The target was a bacterial SCP2 sterol-binding domain-containing protein.

Target sequence: MNSARLNTIDEVIASMPQRFQPEASRKLQADFQWQISGPGGRNFCLRVNDGSLQVVDGLVPEPSVTFSTDDVTYLRLVNGDIKGMTAILTRKLTMRGSIYLASKMDVIFK

The binder was a nanobody (VHH) of 121 residues.

Starting sequence: QVQLVESGGGLVQPGGSLRLSCAASGFTFDLDLMNWVRQPPGKGLEWVSGILFDGSRTTYADSVEGRFTIIRDNDKKMVYLQMTSLKTEDTAVYYCARYHDDDDADGKFHEGQGTQVTVSS

Computed backbone of the complex, before any changes:
């Protein structure tokens, strides 16, 4: 997988099928809700079900984990410019819900 | 009631090695994401490394990747940080930290008292 720079959230969403690792999601059922603020931001959910991925526009009712960040930080995260735990420690990313499922994001999506 | 006790710090020359230990008690250790964070002199906290509850996933800050290894032993409720190829920039107080979902997610790491690592010739 080559790491092409992604410049918009629409580009990131279009790239999700290539980034998704089905084997890493085996026996997982999780809704990873993203709430991305800023001019280029949007809400979307990465719905993972035992090797399958569905990208759902907007907010889902009861996500397994919710990530909140701004559009700039989100692009830095997906481009590998900043690690998720660093963003949380510096308060550029917030997370609520399952710590276990949140920690699997780096394995499920490359 | 949550207790994290770091140990193993000390003075070491550049290029040297050191192994930090963290003893945990007072919480369900095998369900938590465990981390090392550090505070260099005169600076804020810097995340160093994390390890998933079952040890299956480890992550590192770019500045330490390839030099540090995080390890956990759930039976003994221990977390370790094996440090090699130490640099003067690694000088800091090192804290063992758990991230938990009972509080807001905005940096509520619970850490111990820390262990001093000094890298100097």
């Amino acid at each position: 997988m080559n790491s092409a720079r992604l410049n918009t959230i629409d580009e990131v969403i279009a790239s999700m099928p290539q980034r998704f690792q089905p084997e890493a999601s085996r026996k997982l059922q999780a809704d990873f809700q993203w709430q991305i603020s800023g001019p280029g931001g949007r809400n979307f959910c990465l719905r993972v079900n035992d090797g399958s991925l569905q990208v759902v526009d907007g907010l889902v009712p009861e996500p397994s984990v919710t990530f909140s960040t701004d559009d700039v930080t989100y692009l830095r995260l997906v481009n590998g410019d900043i690690k998720g735990m660093t963003a949380i420690l510096t308060r550029k990313l917030t997370m609520r819900g399952s710590i276990y499922l949140a920690s699997k994001m780096d394995v499920i999506f490359k | 009631q949550v207790q994290l006790v770091e140990s193993g710090g000390g003075l070491v020359q550049p290029g040297g090695s050191l192994r930090l230990s963290c003893a945990a008690s007072g919480f369900t250790f095998d369900l938590d994401l465990m981390n090392w964070v550090r505070q260099p002199p005169g600076k804020g906290l810097e995340w160093v490394s994390g390890i998933l509850f079952d040890g299956s996933r480890t992550t590192y800050a770019d500045s330490v990747e390839g030099r540090f290894t995080i390890i956990r032993d759930n039976d003994k409720k221990m977390v370790y940080l094996q440090m090699t190829s130490l640099k003067t920039e690694d000088t800091a107080v090192y804290y063992c930290a758990r991230y938990h979902d009972d509080d807001d997610a905005d940096g509520k790491f619970h850490e111990g008292q820390g262990t001093q690592v000094t890298v100097s010739s």

The site on the target combined a hydrophobic group of helical residues (M85, I88, L89), a strand and adjoining loop (M95, R96, G97), and a helical stretch from I99 to V107. At the start, binder L45, W47, Y99 and F109 covered the hydrophobic group, while binder R57 and D62 formed salt bridges with target D106 and K83, respectively. Numbering is sequential along each chain and follows no antibody scheme.

All structures were predicted, and every outcome was computed from those models rather than measured. Each step made one or two swaps in the parent sequence, meaning the best binder up to that point.

## Step 1: positions 99 and 106

The swaps were Y to P at position 99 and D to E at position 106. Binder Y99 had rested against target I88, M95 and I99, while binder D106 grazed target I88 and T94. The pair underperformed in silico and was dropped. The variant could not be placed reliably on the target. Loss of the aromatic ring was a plausible cause, though neither swap was tested alone.

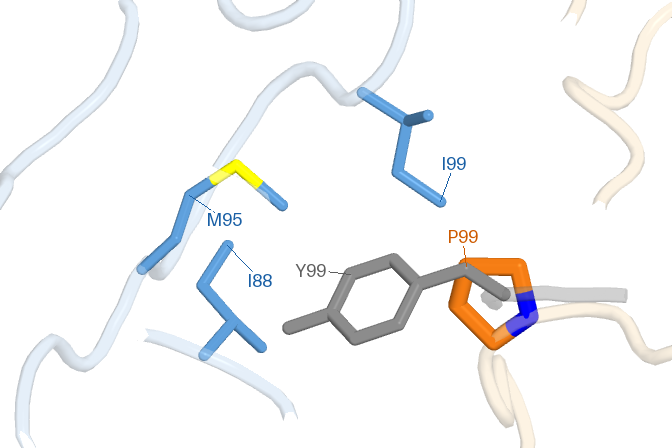
Y to P at position 99, overlaid on the parent's pose, with the old side chain gray, the new one orange and target I88, M95 and I99 blue. Each close-up shows one of several predicted models, with close polar atoms joined by dashes; the text counts only contacts that most of the models share.

## Step 2: position 109

Binder F109, which lay against target M85 and L89, was swapped for Y. The result was a predicted loss, so F109 stayed. No dependable binding arrangement emerged, perhaps because the added hydroxyl was costly to bury among nonpolar side chains.

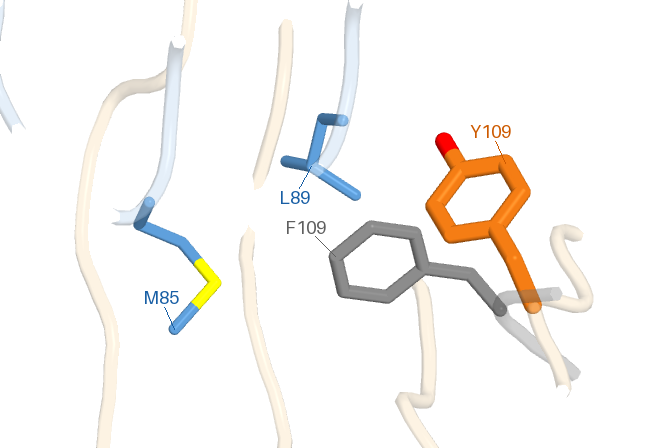
F to Y at position 109, beside target M85 and L89.

## Step 3: position 101

D to T at position 101 replaced an aspartate that leaned on target I99. This brought a large predicted gain, and the variant became the parent sequence. T101 kept that contact and hydrogen-bonded to the backbone of target G97, while binder D106 gained a salt bridge with target R96. Threonine probably suited the spot because it removed a charge beside a hydrophobic residue and offered a hydroxyl to the backbone.

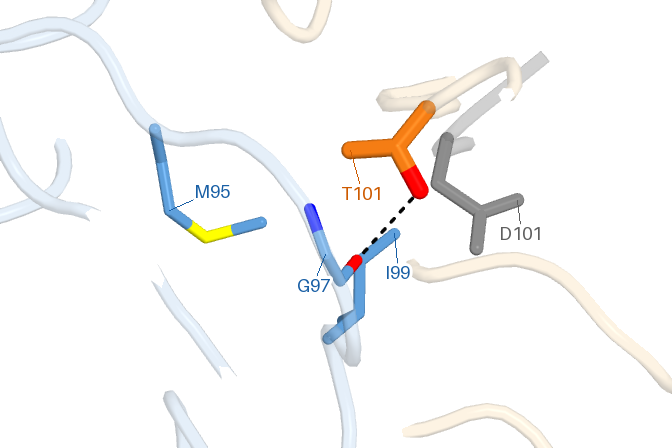
D to T at position 101, with target M95, G97 and I99.

## Step 4: positions 99 and 105

Y to R at position 99 came with A to Y at position 105. The tyrosine had nestled among target M85, I88, M95 and I99, and the alanine had brushed target M95 and R96. Together the swaps were expected to hurt badly and were discarded. The modelled placement was uncertain. A charge in the hydrophobic patch, crowding at the strand, or both could have been responsible.

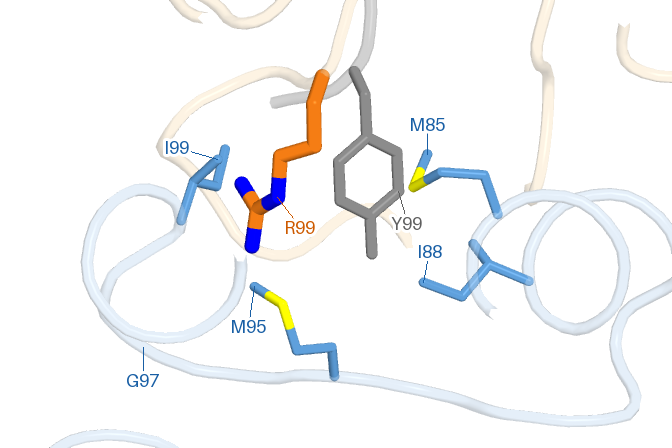
Y to R at position 99, overlaid on the parent's pose, with target M85, I88, M95 and I99.

## Step 5: position 99

Y to I at position 99 changed only the residue facing target M85, I88, M95 and I99. It underperformed severely in silico, and tyrosine was retained. No trustworthy complex was obtained. Hydrophobicity alone appeared insufficient, since a short, branched side chain probably could not span the patch.

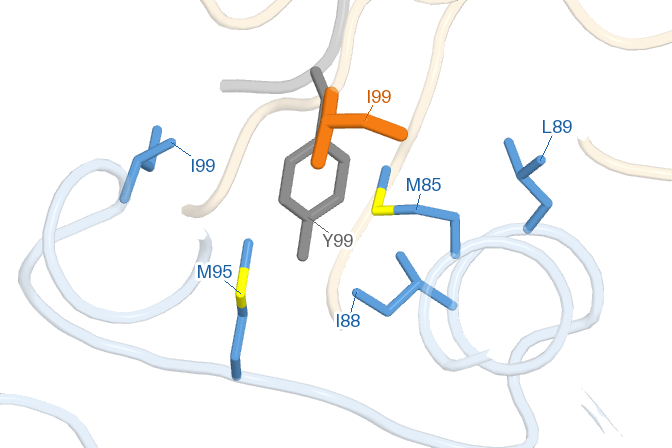
Y to I at position 99, among target M85, I88, L89, M95 and I99.

## Step 6: positions 52 and 106

This step paired L to R at position 52 with D to E at position 106. Binder L52 had contacted target Y100 and S103, and binder D106 had met target T94 and salt-bridged to R96. A large predicted loss ruled the pair out. The binder shifted, both new residues made only glancing contacts, and the salt bridge vanished, as did binder R57's hydrogen bond to the target S103 backbone. Either longer side chain may have upset the fit.

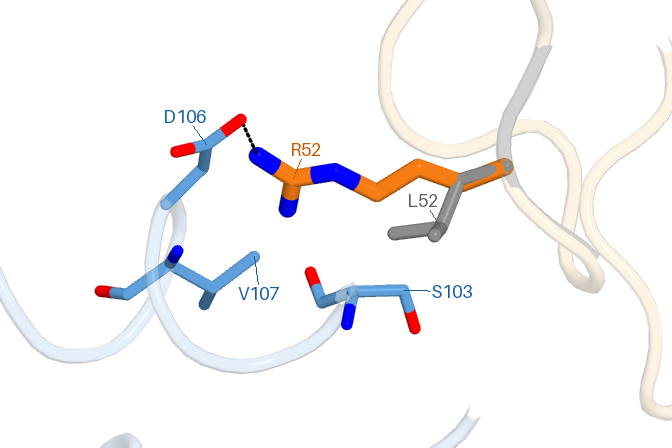
L to R at position 52, with the old binder overlaid on the new pose, near target S103, D106 and V107.

## Step 7: positions 52 and 57

L to Q at position 52 accompanied R to H at position 57. The leucine had touched target Y100 and S103, while the arginine bonded to the target's S103 backbone and paired with its D106. The variant underperformed the parent sequence in silico and was set aside. Q52 hydrogen-bonded to target S103 but left Y100, and H57 scarcely reached target D106. The new bond apparently did not make up for those losses.

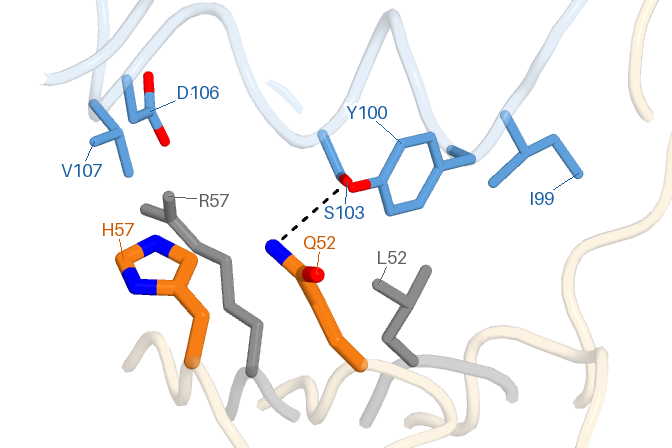
L to Q at position 52 and R to H at position 57, with target Y100, S103 and D106.

## Step 8: positions 105 and 107

The swaps were A to L at position 105 and G to D at position 107. Binder A105 had skimmed target M95 and R96, and G107 had shared a backbone hydrogen bond with target M95. The predicted loss was large, and neither swap was kept. That bond disappeared, and binder D106 lost its contact with target T94 and its salt bridge to R96. Larger side chains may have held the binder's loop away from the strand.

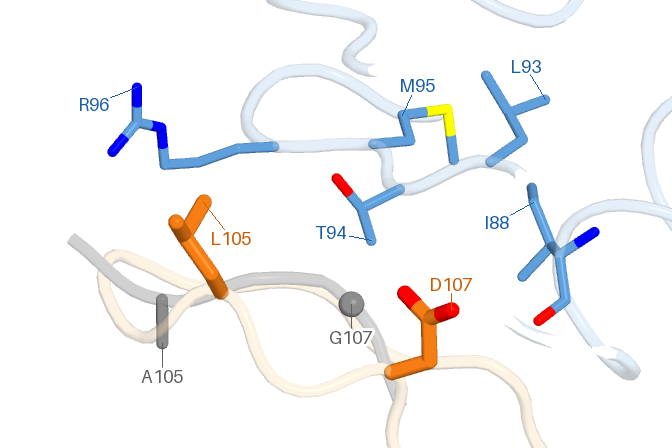
G to D at position 107 and A to L at position 105, near target T94, M95 and R96.

## Step 9: positions 57 and 107

R to Q at position 57 was combined with G to V at position 107. The arginine had bonded to target S103 and D106, and the glycine to the target M95 backbone. This combination was expected to hurt greatly and went no further. Binder V107 preserved the backbone bond and A105 gained one with target G97, but Q57 made neither of arginine's bonds. Binder L52, T101 and D106 also lost packing, suggesting a disturbance across the interface.

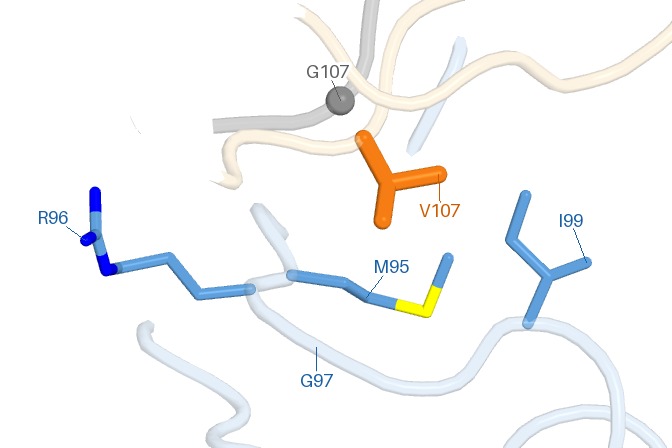
G to V at position 107, beside target M95, R96, G97 and I99.

## Step 10: positions 52 and 99

L to F at position 52 altered a neighbor of target Y100 and S103, and Y to F at position 99 altered the ring against target M85, I88, M95 and I99. In silico, the pair underperformed by a wide margin and was rejected. With no reliable model of the complex, extra bulk at 52 could not be separated from the missing hydroxyl at 99.

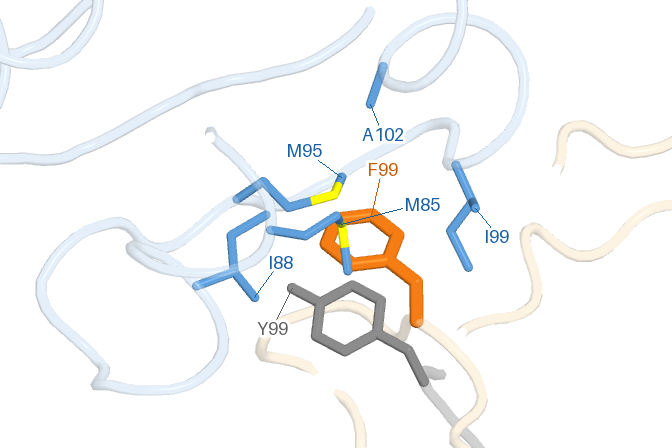
Y to F at position 99, with target M85, I88, M95 and I99.

## Step 11: positions 100 and 105

H to Y at position 100 came with A to G at position 105. Both old residues had made faint contacts, the histidine with target I99 and the alanine with target M95 and R96. A predicted gain made this the new parent sequence. Binder Y100 stayed peripheral, whereas G105 formed a backbone hydrogen bond with target G97, although binder L33, L52 and T101 shed some packing. Glycine's flexibility may have let the loop approach, but its contribution was not isolated.

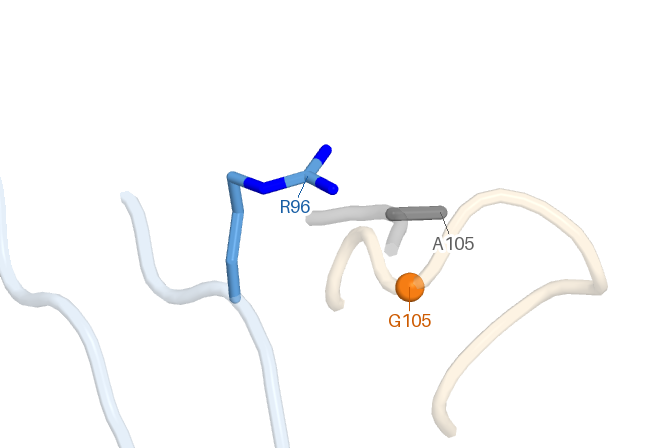
A to G at position 105, with the old binder overlaid on the new pose, near target R96.

## Step 12: positions 53 and 57

The swaps were F to W at position 53 and R to Y at position 57. Binder F53 had lain against target Y100, and R57 had salt-bridged to target D106. The variant outperformed the parent sequence in silico and replaced it. W53 only grazed target Y100, but Y57 settled against target S103 and D106, hydrogen-bonding to the latter. Binder L52 regained target Y100, and binder S56 bonded to target K104. Together these contacts plausibly outweighed the lost salt bridge.

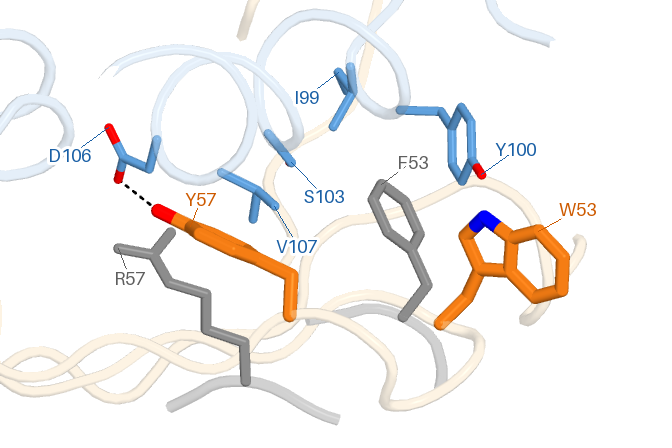
R to Y at position 57 and F to W at position 53, with target Y100, S103 and D106.

## Step 13: positions 99 and 106

Y to D at position 99 was paired with D to E at position 106. The tyrosine had covered target M85, I88, M95 and I99, and the aspartate had paired with target R96. The swaps were expected to hurt severely and were abandoned. The binder's position became uncertain, possibly because a short, charged residue now faced the hydrophobic patch, though the glutamate may have contributed.

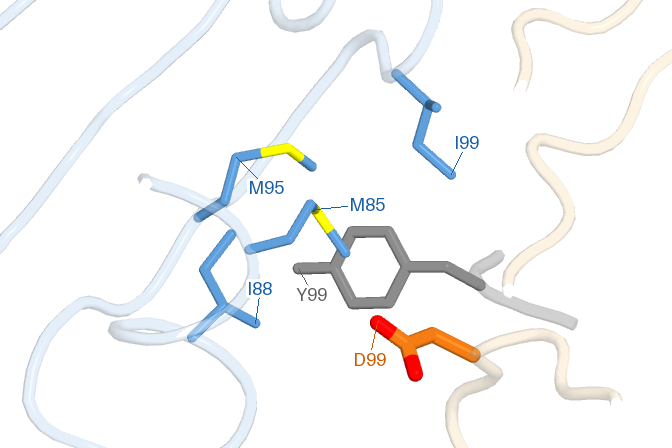
Y to D at position 99, overlaid on the parent's pose, with target M85, I88, M95 and I99.

## Step 14: position 99

Y to M at position 99 put a flexible chain where the ring had met target M85, I88, M95 and I99. This was a predicted loss, so Y99 remained. Methionine reached the first three but missed target I99, suggesting that it filled the space less completely.

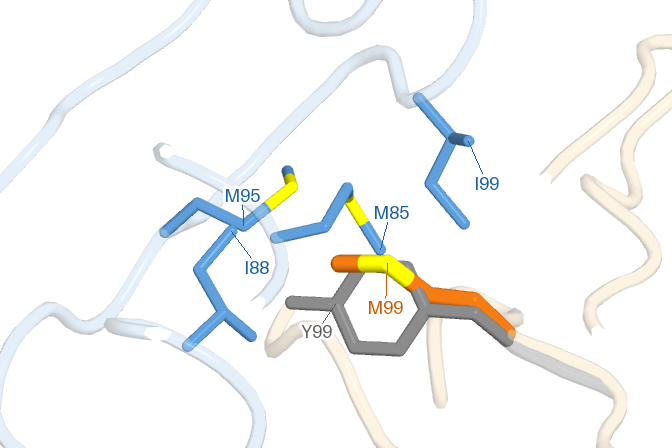
Y to M at position 99, among target M85, I88, M95 and I99.

## Step 15: position 33

L to I at position 33 reshaped a side chain touching target M85. The swap underperformed in silico and was not adopted. I33 contacted target I99 instead, and binder S56 lost its bond to target K104. Branching nearer the backbone probably redirected the packing.

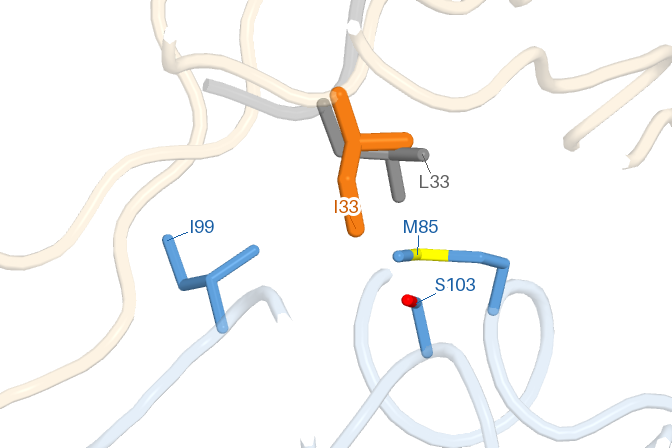
L to I at position 33, with target M85, I99 and S103.

## Step 16: positions 104 and 107

D to S at position 104 joined G to H at position 107. The aspartate had lightly touched target R96, and the glycine had bonded to the target M95 backbone. A predicted loss left the parent sequence in place. S104 bonded to target R96, and H107 met target M95, R96 and I99 and bonded to G97. However, the glycine's backbone bond was gone, and binder T101 and G105 lost theirs to target G97. The new contacts seemingly displaced a better network.

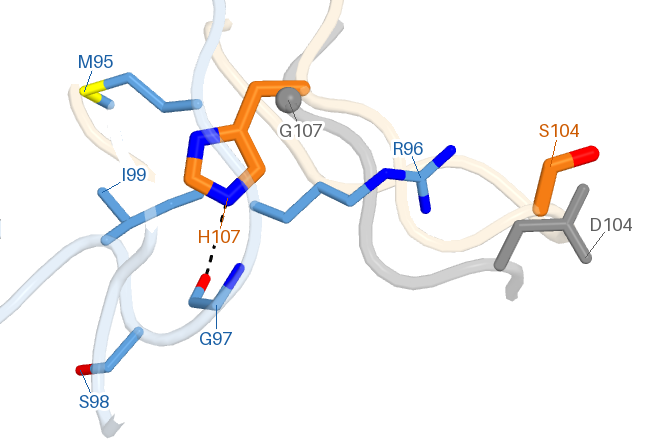
G to H at position 107 and D to S at position 104, with target M95, R96, G97 and I99.

## Step 17: position 58

T to I at position 58 changed a residue with no consistent target contact. The predicted effect was essentially neutral, and threonine was kept. Isoleucine found no lasting partner either, which probably explained the indifference.

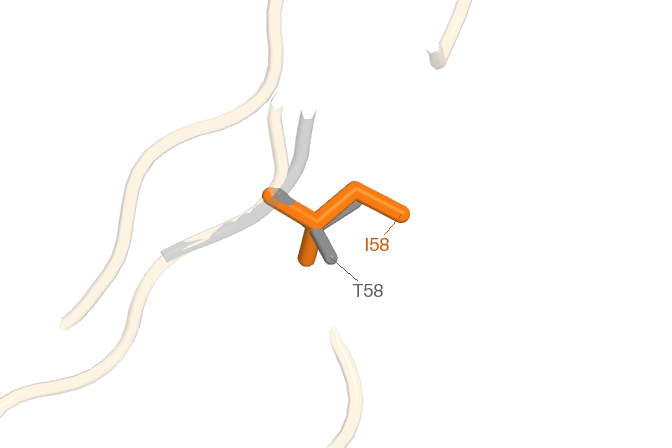
T to I at position 58, with no target residue near enough to draw.

## Step 18: positions 52 and 57

L to F at position 52 came with Y to F at position 57. The leucine had contacted target Y100 and S103, while the tyrosine lay against target S103 and hydrogen-bonded to target D106. The outcome was a large predicted loss, and both swaps were dropped. F52 retained only target S103, F57 hardly reached target D106, and binder S56 lost its bond to target K104. The absent hydroxyl, the added bulk, or both may have loosened this side of the interface.

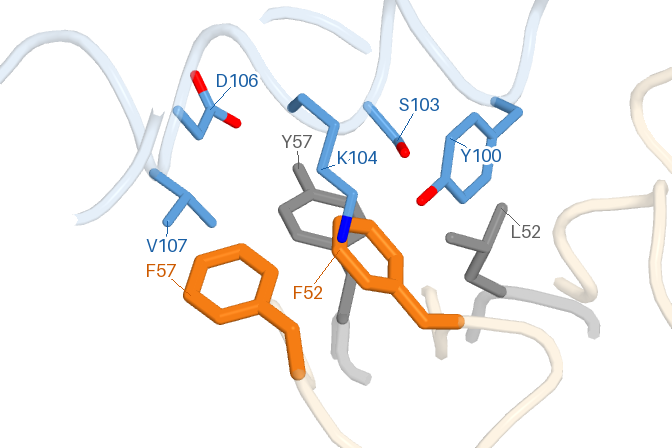
Y to F at position 57 and L to F at position 52, with target Y100, S103, K104 and D106.

## What the predictions favored

The best design came from step 12 and far outperformed the start in silico. It carried F to W at position 53, R to Y at 57, H to Y at 100, D to T at 101 and A to G at 105.

Final sequence: QVQLVESGGGLVQPGGSLRLSCAASGFTFDLDLMNWVRQPPGKGLEWVSGILWDGSYTTYADSVEGRFTIIRDNDKKMVYLQMTSLKTEDTAVYYCARYYTDDDGDGKFHEGQGTQVTVSS

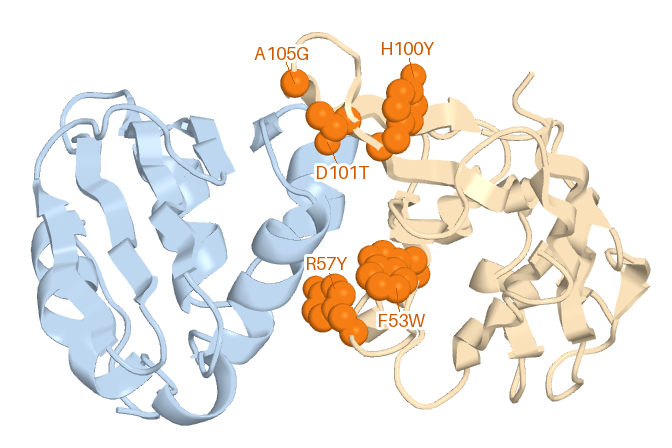
The final complex, with the target pale blue, the binder pale orange and side chains that differ from the start as orange spheres.

Over the target's hydrophobic patch around M85, I88 and L89, the predictions favored binder Y99 and F109, supported by L33, V37, L45 and W47, with binder D62 pairing with target K83 nearby. Shape seemed to matter as much as hydrophobicity, since I or M at 99, I at 33 and Y at 109 each brought a predicted loss alone.

Along the target's strand and loop, they favored small binder residues that bonded to backbone: T101 and G105 with target G97, and G107 with target M95. Binder D106 added a salt bridge to target R96. Against the following helix, they favored leucine at binder position 52 and hydroxyl-bearing S56 and Y57, which bonded to target K104 and D106.

The models argued against aspartate at binder position 101. They also disfavored charge or proline at 99, bulk at 105, glutamate at 106, and replacing L52 or G107, although those cautions rested on paired swaps.